Engineer: The target is an AMP-binding enzyme C-terminal domain-containing protein from Pseudomonadota, possibly just one domain of it, and the binder is an antibody Fv.

Target: MFIPKVELAIDEIDGILESAVIGIPDQDFGEAVAALIVYEKNECTPEVEQILKLLREKISNFKVPKQIVAIDELPRNTMGKVQKNILRDSFAMLNSKSS

Starting design: VH: EVKLHQSGAELVNPGASVKISCKAPGYNSPFAIIEWVKQRPGHGLEWIGEIFPILGATNYNEKFKDKATFTADTSSNTAYMQLSSLTSDDSAVYYCAKSKYLYWGQGTTVTVSS VL: DIELTQSPSSMYASLGERVTITCKASQDVGNRVNWFQQKPGKSPKTLIYHANRLMDGVPSRFSGSGSGQDYSLIISSLEFEDMGIYYCLQRQFMPYTFGGGTKLELK

Backbone model:
């Protein structure tokens, strides 16, 4: 429900080309959201902390992603939809390495 | 600037297989994607498919699913494309590309002898 | 599969001339169009991504425009080094597809 609103809010930030928001496991709440963002080349690239600050001004705190990760591109399928299953799998591998 | 380095030119017999390599920085990210493209005079450019090197996931153009096989060795930051059952139609320049085709390899020429 | 139709297939232009190359997609591709240049015997070099975003190091005389199904690459003032073949590429729908190319030659 609120995930498209979060994606739209992220997409409006200067220096961000596009985003995808996914659900992730969370020890405190069972599940949280994470954002995968794609920066525009040749533009100011805001730091993750700056993005979070801007989001807290635009959307309710419980909707703000717990983590934001920058990636090169969002993979799409034959229907033109972002492959969020692949993004969730890749995100899980990233977090397993950081533990 | 990101640089992709491909293996050298191949001259091969019909029916054989060839394995092309593509070495690039950034394979330490589970989100990295390597694309493979075929170029022939008179046939333009064709997307063969892509691999997520860390995850091992692949997407193939249906046209090439029985021709090409993608693998990767994450310890060496190298992606591979194997072409099997080679015919003269497989003679082409093959490119790898990264990051929305923003960065291209130098190309690998495969020539299948007649 | 999404068909990308480039026009013209080839053209001659003079130094300093404004050049426009078009790419028409068979469906709306959501501005996920790249433009790249390829010189004889060389690998492709991306100029424009996401329809109108200029790559670092690409001269400002290059620009991209369009949306939906209709996209254009514009060279505001042709230079000698701009000779080559120009391609569009869409990345909205798999399989990703390329235009047929536009060969640009000096007059």
């Amino acid at each position: 429900m609120f995930i498209p609103k979060v994606e739209l809010a992220i997409d409006e930030i200067d220096g961000i080309l596009e985003s995808a928001v996914i659900g992730i496991p969370d020890q405190d709440f069972g599940e949280a959201v994470a954002a995968l963002i794609v920066y525009e080349k040749n533009e100011c690239t805001p730091e993750v902390e700056q993005i979070l600050k801007l989001l807290r001004e635009k959307i309710s705190n419980f909707k703000v992603p717990k983590q934001i990760v920058a990636i090169d591109e969002l993979p799409r399928n034959t229907m033109g939809k972002v492959q969020k299953n692949i993004l969730r799998d890749s995100f899980a591998m990233l977090n397993s390495k950081s533990s | 600037e990101v640089k992709l380095h491909q293996s050298g030119a191949e001259l091969v017999n019909p029916g054989a297989s060839v394995k092309i390599s593509c070495k690039a920085p950034g394979y330490n990210s589970p989100f990295a994607i390597i694309e493979w493209v075929k170029q022939r005079p008179g046939h333009g450019l064709e997307w063969i498919g892509e691999i997520f090197p860390i995850l091992g996931a692949t997407n193939y153009n249906e046209k090439f699913k029985d021709k090409a096989t993608f693998t990767a060795d994450t310890s060496s930051n190298t992606a591979y494309m194997q072409l099997s059952s080679l015919t003269s139609d497989d003679s082409a320049v093959y490119y790898c590309a990264k990051s929305k085709y923003l960065y291209w390899g130098q190309g690998t020429t495969v020539t299948v002898s007649s | 599969d999404i068909e990308l139709t480039q026009s013209p297939s080839s053209m001659y232009a003079s130094l300093g001339e404004r050049v426009t190359i078009t790419c028409k997609a068979s469906q709306d591709v959501g501005n996920r169009v790249n433009w790249f240049q390829q010189k004889p015997g060389k690998s492709p070099k991306t100029l424009i991504y996401h329809a109108n975003r200029l790559m670092d190091g690409v001269p400002s005389r290059f620009s991209g425009s369009g949306s939906g199904q209709d996209y254009s690459l514009i060279i505001s003032s042709l230079e000698f080094e701009d000779m080559g073949i120009y391609y569009c590429l869409q990345r909205q729908f798999m399989p990703y597809t390329f235009g047929g190319g536009t060969k640009l030659e000096l007059k």

How does the binder sit?

Analyst: Every complex here is modelled, so both structures and binding outcomes are predictions, not measurements. Numbering is sequential along each chain; binder residues are marked heavy or light, and the rest are the target's.

Heavy CDR1 and CDR2 cover a largely hydrophobic patch including Pro75 and helical Ile86, Met93 and Leu94. Heavy CDR3 meets the acidic loop residues Asp72 and Glu73. The light chain forms salt bridges with Glu18, Glu40 and Glu73 and holds the loop from Asn77 to Gly80.

Engineer: What does the first step, heavy Ser99Leu with light Phe93Trp, do?

Analyst: The serine hydrogen-bonds to Asp72, and the phenylalanine rests on Met79 and Gly80. Predicted affinity decreases sharply. No reliable pose emerges; the lost hydroxyl or either bulkier side chain could be responsible.

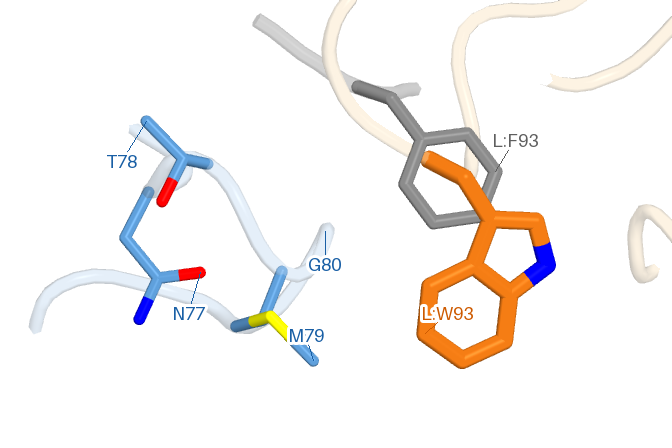
Light Phe93Trp near Asn77 to Gly80, with the old side chain gray, the new one orange and target residues blue. Throughout, dashed lines are the polar contacts of just the one model drawn; the text counts only contacts that most of the models share.

Engineer: And heavy Ala32Pro/Ser99Gly/Lys100Ser?

Analyst: The alanine has no steady contact, the serine bonds to Asp72, and the lysine touches Glu73. Computed binding goes down. The pose is uncertain, but glycine cannot supply that side-chain bond, which may matter.

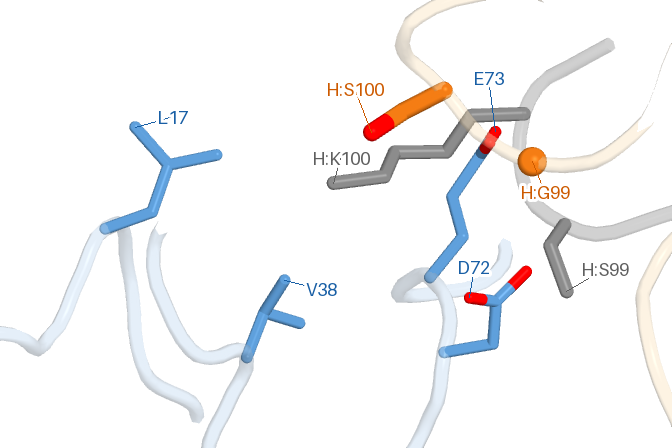
Heavy Ser99Gly/Lys100Ser with Leu17, Val38, Asp72 and Glu73.

Engineer: What about heavy Ala32Pro/Ile33Gln?

Analyst: The alanine lacks a partner and the isoleucine only grazes Pro75. This is expected to be a much weaker binder. It has no dependable placement, and those sparse contacts don't explain the drop.

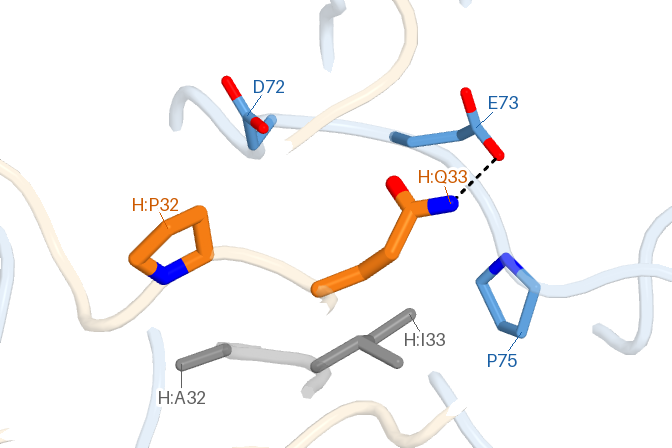
Heavy Ala32Pro/Ile33Gln near Asp72, Glu73 and Pro75.

Engineer: Heavy Phe52Lys with light Tyr49Gly/Leu54Tyr/Tyr96Glu?

Analyst: Heavy Phe52 lies against Pro75 and Ile86. Light Tyr49 bonds to Lys41's backbone, light Leu54's backbone bonds to Asn42, and light Tyr96 brushes Arg76. The set is predicted to be very damaging. The pose is unresolved; removing three aromatic rings and putting charge on a hydrophobic patch are plausible causes.

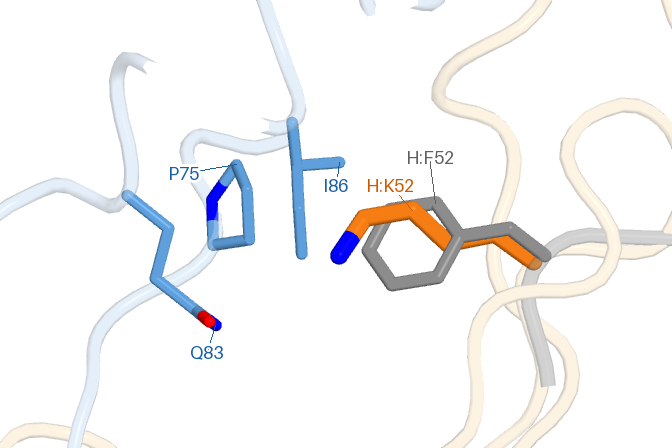
Heavy Phe52Lys laid onto the earlier pose, near Pro75, Gln83 and Ile86.

Engineer: How does heavy Ile54Gly/Ser99Ala fare?

Analyst: The isoleucine touches Met93, and the serine bonds to Asp72. The pair underperforms badly in silico, with no trustworthy pose. All three variants replacing heavy Ser99 lose, suggesting its hydroxyl matters, though none isolates it.

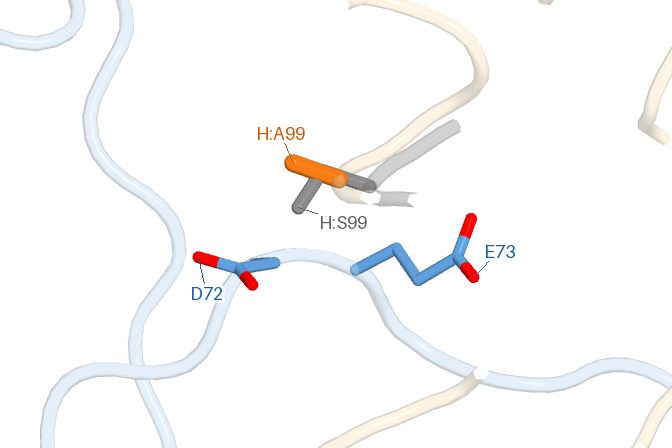
Heavy Ser99Ala beside Asp72 and Glu73.

Engineer: And heavy Ala32Pro/Ile54Gly/Ala57Val?

Analyst: Only the isoleucine has a steady contact, with Met93. Predicted affinity increases, making this the running best. The pose shifts: heavy Val57 reaches Ile86, heavy Leu55 gains Pro75 and Ile86, and heavy Pro30 leaves Ser90. The new proline and glycine merely skim Asp72 and Met93. Better hydrophobic coverage may explain the gain, but the swaps share the credit.

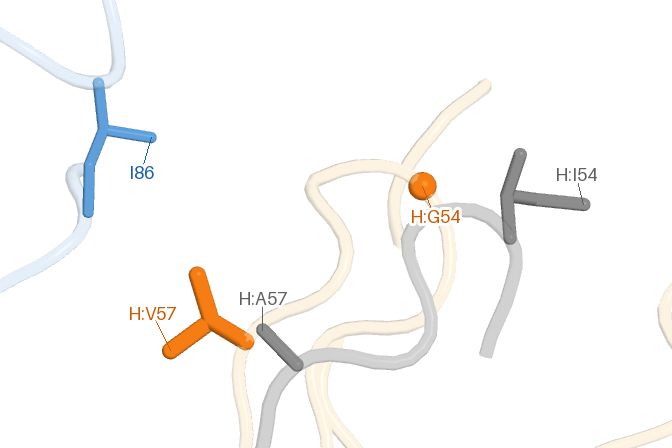
Heavy Ile54Gly/Ala57Val near Ile86, with the old binder laid onto the new pose.

Engineer: From there, heavy Phe31Tyr/Val57Ala/Tyr101Phe with light Gln92Ser?

Analyst: Heavy Phe31 touches Met93 and Leu94, heavy Val57 touches Ile86, and heavy Tyr101 bonds to the backbones of Glu40 and Asn42. Light Gln92 grazes Met79 and Gly80. Computed binding goes down steeply. Without a settled pose, I can only suspect the lost valine packing and altered hydroxyls.

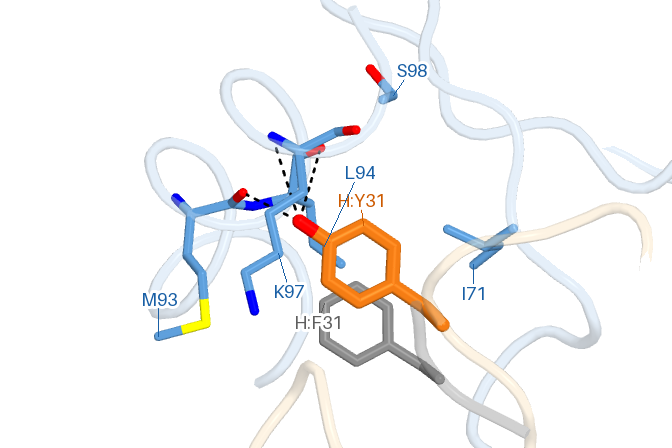
Heavy Phe31Tyr among Ile71, Met93, Leu94 and Lys97.

Engineer: What about heavy Leu55Val alone?

Analyst: The leucine spans Pro75, Ile86 and Leu94. Predicted affinity decreases greatly, and no clear pose remains. Valine is hydrophobic too, but shorter and branched nearer the backbone, so reach and shape probably matter here.

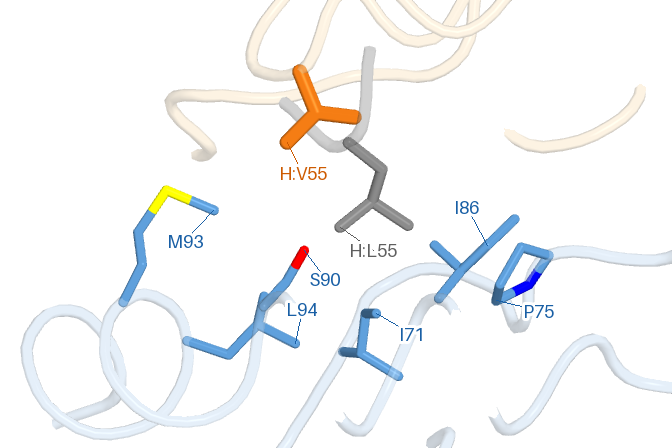
Heavy Leu55Val laid onto the earlier pose, near Pro75, Ile86 and Leu94.

Engineer: Light His50Tyr?

Analyst: The histidine leans on Leu17, in a strand. The swap is predicted to be tolerated, with little change, and isn't kept. Tyrosine makes the same contact, so either ring seems to serve.

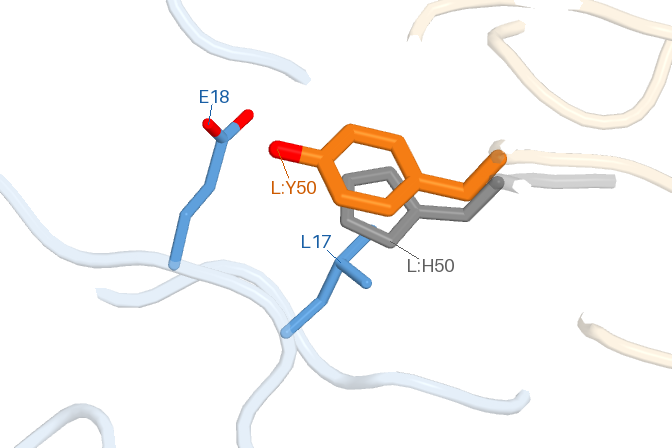
Light His50Tyr beside Leu17 and Glu18.

Engineer: How about heavy Ile33Gln/Lys100Ser?

Analyst: The isoleucine now touches Glu73; the lysine lies against Leu17 and Val38 and bonds to the backbones of Tyr39 and Asp72. This step outperforms in silico and becomes the running best. The glutamine keeps the Glu73 contact, the serine hydrogen-bonds to Glu73, and heavy Lys98 gains a salt bridge with Asp72. Polar partners likely suit this acidic loop. Both swaps appear in earlier losing sets, so context seems important.

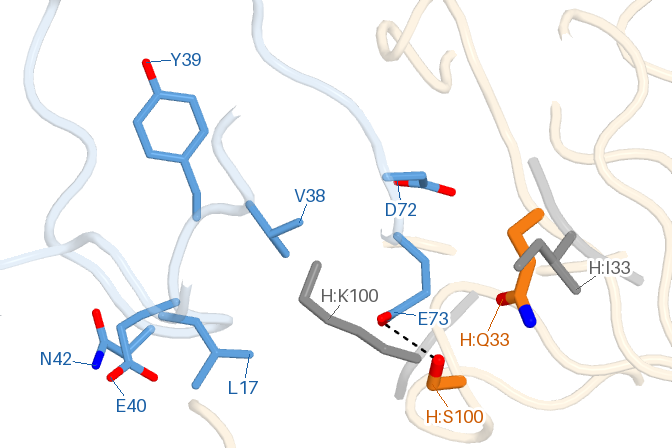
Heavy Ile33Gln/Lys100Ser with Leu17, Val38, Tyr39, Asp72 and Glu73.

Engineer: Heavy Ser29Leu/Gln33His/Tyr101Phe with light Gly30Leu?

Analyst: The serine brushes Ile71 and Asp72, the glutamine touches Glu73, and the other two have no steady contact here. Computed binding stays about level, and the running best stands. Heavy Leu29 meets Asp72, while heavy His33 touches both acids and bonds to Asp72 through its backbone. These additions bring no evident net benefit.

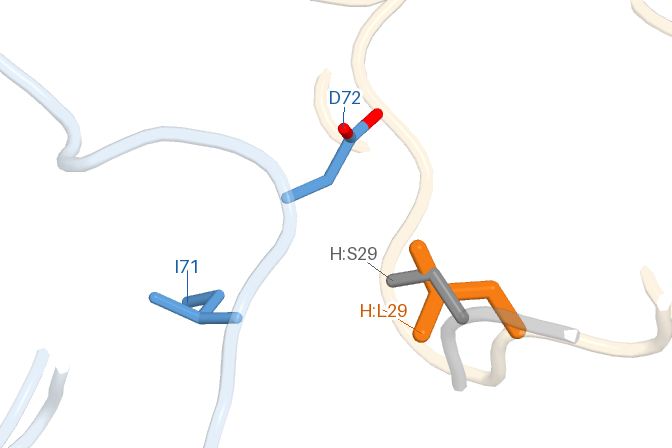
Heavy Ser29Leu beside Ile71 and Asp72.

Engineer: And heavy Tyr27His/Pro30Tyr/Phe31Thr with light Met94Thr?

Analyst: Heavy Tyr27 bonds to Asp72, and heavy Pro30 touches Lys97. Heavy Phe31 nestles among Ile71, Met93, Leu94 and Lys97, with a backbone bond to Asp72. Light Met94 covers Asn77 and Thr78. A much weaker binder is expected. Heavy His27 and heavy Thr31 disengage, and the Asp72 salt bridge disappears. Those losses apparently outweigh heavy Tyr30 lying along Ala70 to Asp72 and light Thr94 bonding to Asn77 and Thr78.

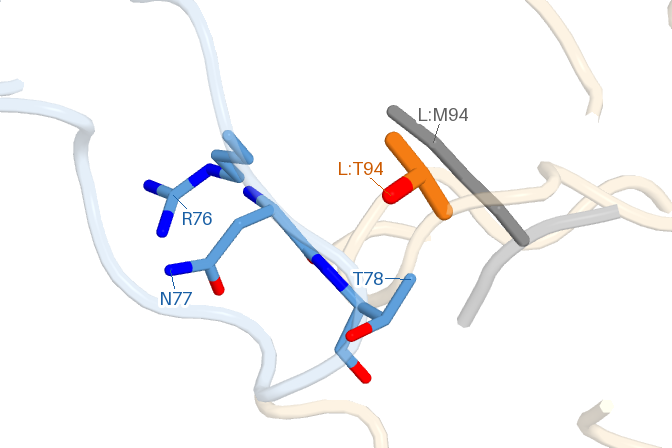
Light Met94Thr near Arg76, Asn77 and Thr78.

Engineer: What about heavy Phe31Leu with light Phe93Tyr?

Analyst: The heavy ring occupies that same patch around Met93, and the light ring rests on Met79. Predicted affinity decreases. The tyrosine keeps Met79, but the leucine has no lasting contact, pointing to the missing heavy ring as the likelier cause.

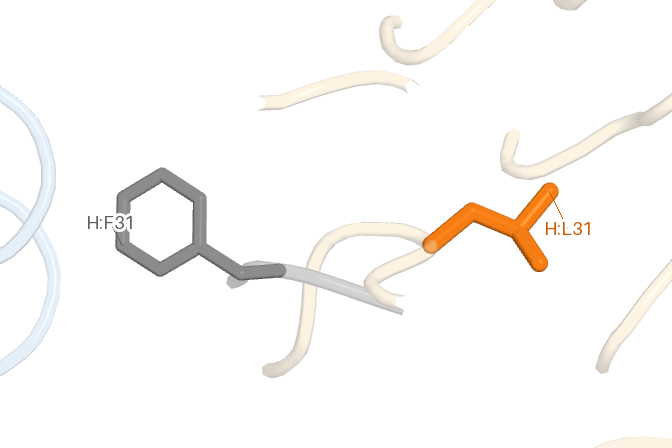
Heavy Phe31Leu, with the old binder laid onto the new pose and no target residue near enough to draw.

Engineer: Heavy Leu102Ala?

Analyst: This CDR3 leucine presses against Lys41. The swap is predicted to be advantageous and joins the running best. Alanine hardly reaches Lys41, but light Met55 now contacts it, so trimming may let the light chain settle closer.

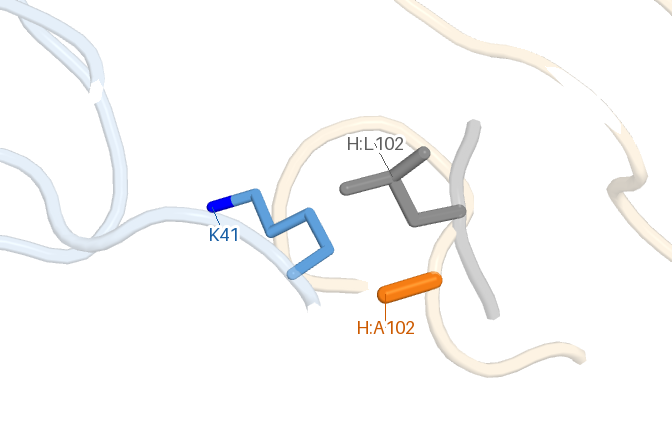
Heavy Leu102Ala beside Lys41.

Engineer: How does heavy Leu55Phe/Asn59Ile with light Arg53Lys do?

Analyst: The leucine spans Pro75, Ile86 and Leu94, the asparagine skims Arg76, and the arginine pairs with Glu40. The set underperforms in silico. The lysine keeps the salt bridge and the isoleucine stays peripheral. The phenylalanine trades Leu94 for Ile71, Leu87 and Ser90, while heavy Phe31 and heavy Ser99 lose their bonds to Asp72. Perhaps the larger ring displaces neighboring loops.

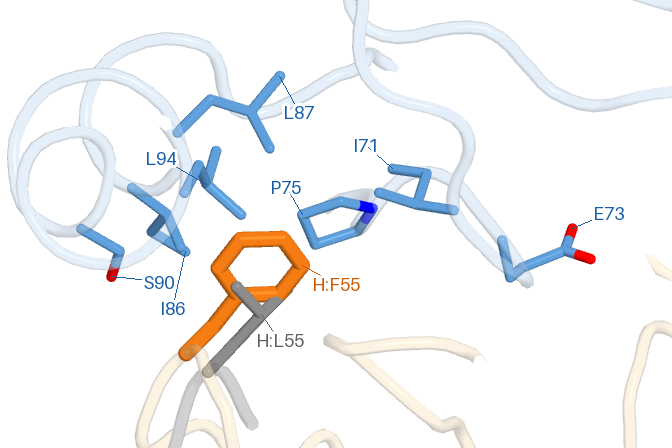
Heavy Leu55Phe among Ile71, Pro75, Ile86, Leu87, Ser90 and Leu94.

Engineer: And heavy Ser29Pro/Pro53Phe/Thr58Ile/Tyr101Phe?

Analyst: The serine grazes Asp72; the others have no steady partner. Computed binding goes up, giving a new running best. Heavy Pro29 lies along Ala70, Ile71 and Asp72, and heavy Gln33, heavy Lys98 and heavy Ser100 add packing on the acidic pair. Heavy Phe31 releases Val69, Ile71 and Asp72. Proline may stiffen the loop usefully, though the other three swaps, still out of contact, could help indirectly.

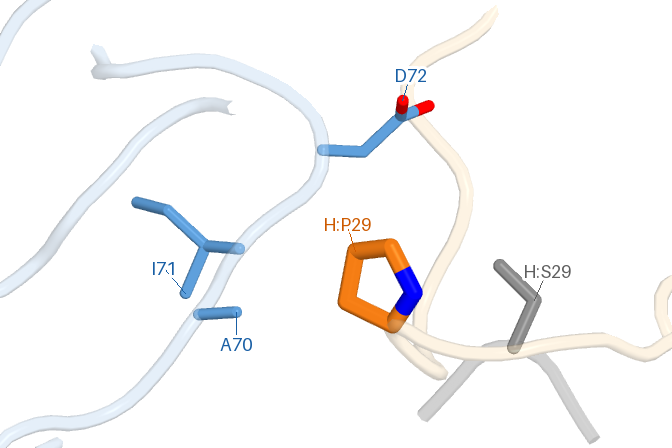
Heavy Ser29Pro near Ala70, Ile71 and Asp72, with the old binder laid onto the new pose.

Engineer: Heavy Pro30Leu with light Arg32Lys?

Analyst: The proline touches Lys97; the arginine pairs with Glu18 and lies against Arg76 despite their like charges. This is expected to be a weaker binder. The lysine keeps Glu18 but loses the Arg76 packing. The leucine meets Val69 and forms backbone bonds with Ala70 and Asp72, while heavy Phe31 exchanges Met93 and Lys97 for Ile71. Drawing CDR1 away from the helix may be the cost.

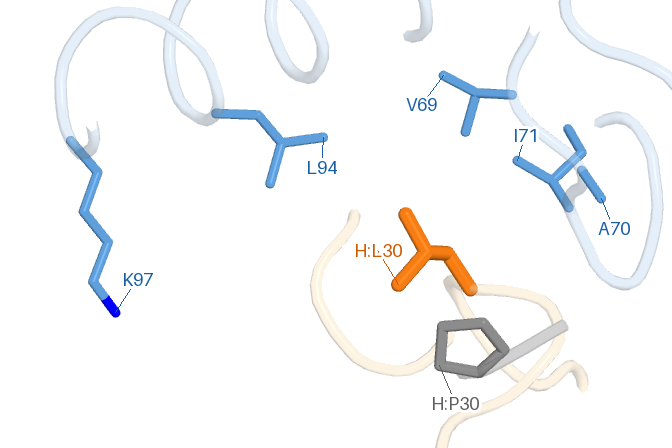
Heavy Pro30Leu with Val69, Ala70, Ile71, Leu94 and Lys97.

Engineer: Which design is best overall?

Analyst: The one carrying heavy Ser29Pro/Ala32Pro/Ile33Gln/Pro53Phe/Ile54Gly/Ala57Val/Thr58Ile/Lys100Ser/Tyr101Phe/Leu102Ala and the original light chain. It is expected to be a much stronger binder than the start, and its interface is modelled with confidence.

Final design: VH: EVKLHQSGAELVNPGASVKISCKAPGYNPPFPQIEWVKQRPGHGLEWIGEIFFGLGVINYNEKFKDKATFTADTSSNTAYMQLSSLTSDDSAVYYCAKSSFAYWGQGTTVTVSS VL: DIELTQSPSSMYASLGERVTITCKASQDVGNRVNWFQQKPGKSPKTLIYHANRLMDGVPSRFSGSGSGQDYSLIISSLEFEDMGIYYCLQRQFMPYTFGGGTKLELK

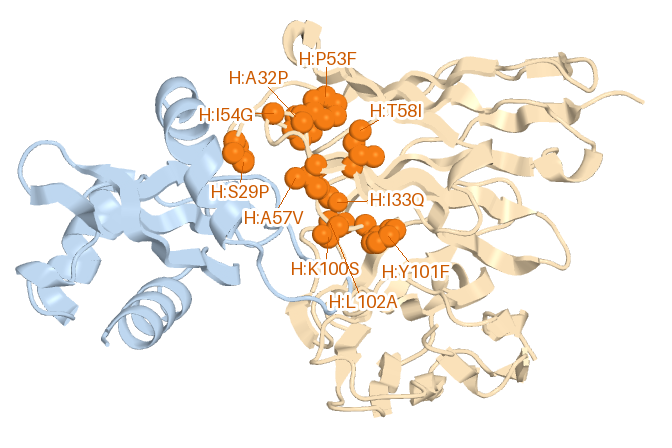
The final complex, with the target pale blue, the binder pale orange and side chains changed from the start as orange spheres.

Engineer: So what does this target want from a binder?

Analyst: The predictions favor well-fitted hydrophobic side chains: heavy Phe31 on Met93 and Leu94, heavy Phe52 and heavy Leu55 around Pro75, and heavy Val57 on Ile86, with heavy Pro29 by Ile71 and heavy Pro30 by Lys97. For Asp72 and Glu73, they favor the polar set of heavy Gln33, heavy Ser99 and heavy Ser100, plus positive charges at heavy Lys98 and light Arg91. Beside Lys41, small heavy Ala102 is preferred to leucine. Light Arg32 and light Arg53 pair with Glu18 and Glu40, while light Phe93 and light Met94 cover Asn77 to Met79.

They most clearly disfavor shortening heavy Leu55 to valine. Less certainly, because those swaps come in groups, they argue against enlarging it, replacing heavy Pro30 or heavy Phe31, putting charge at heavy position 52, or removing the hydroxyl of heavy Ser99.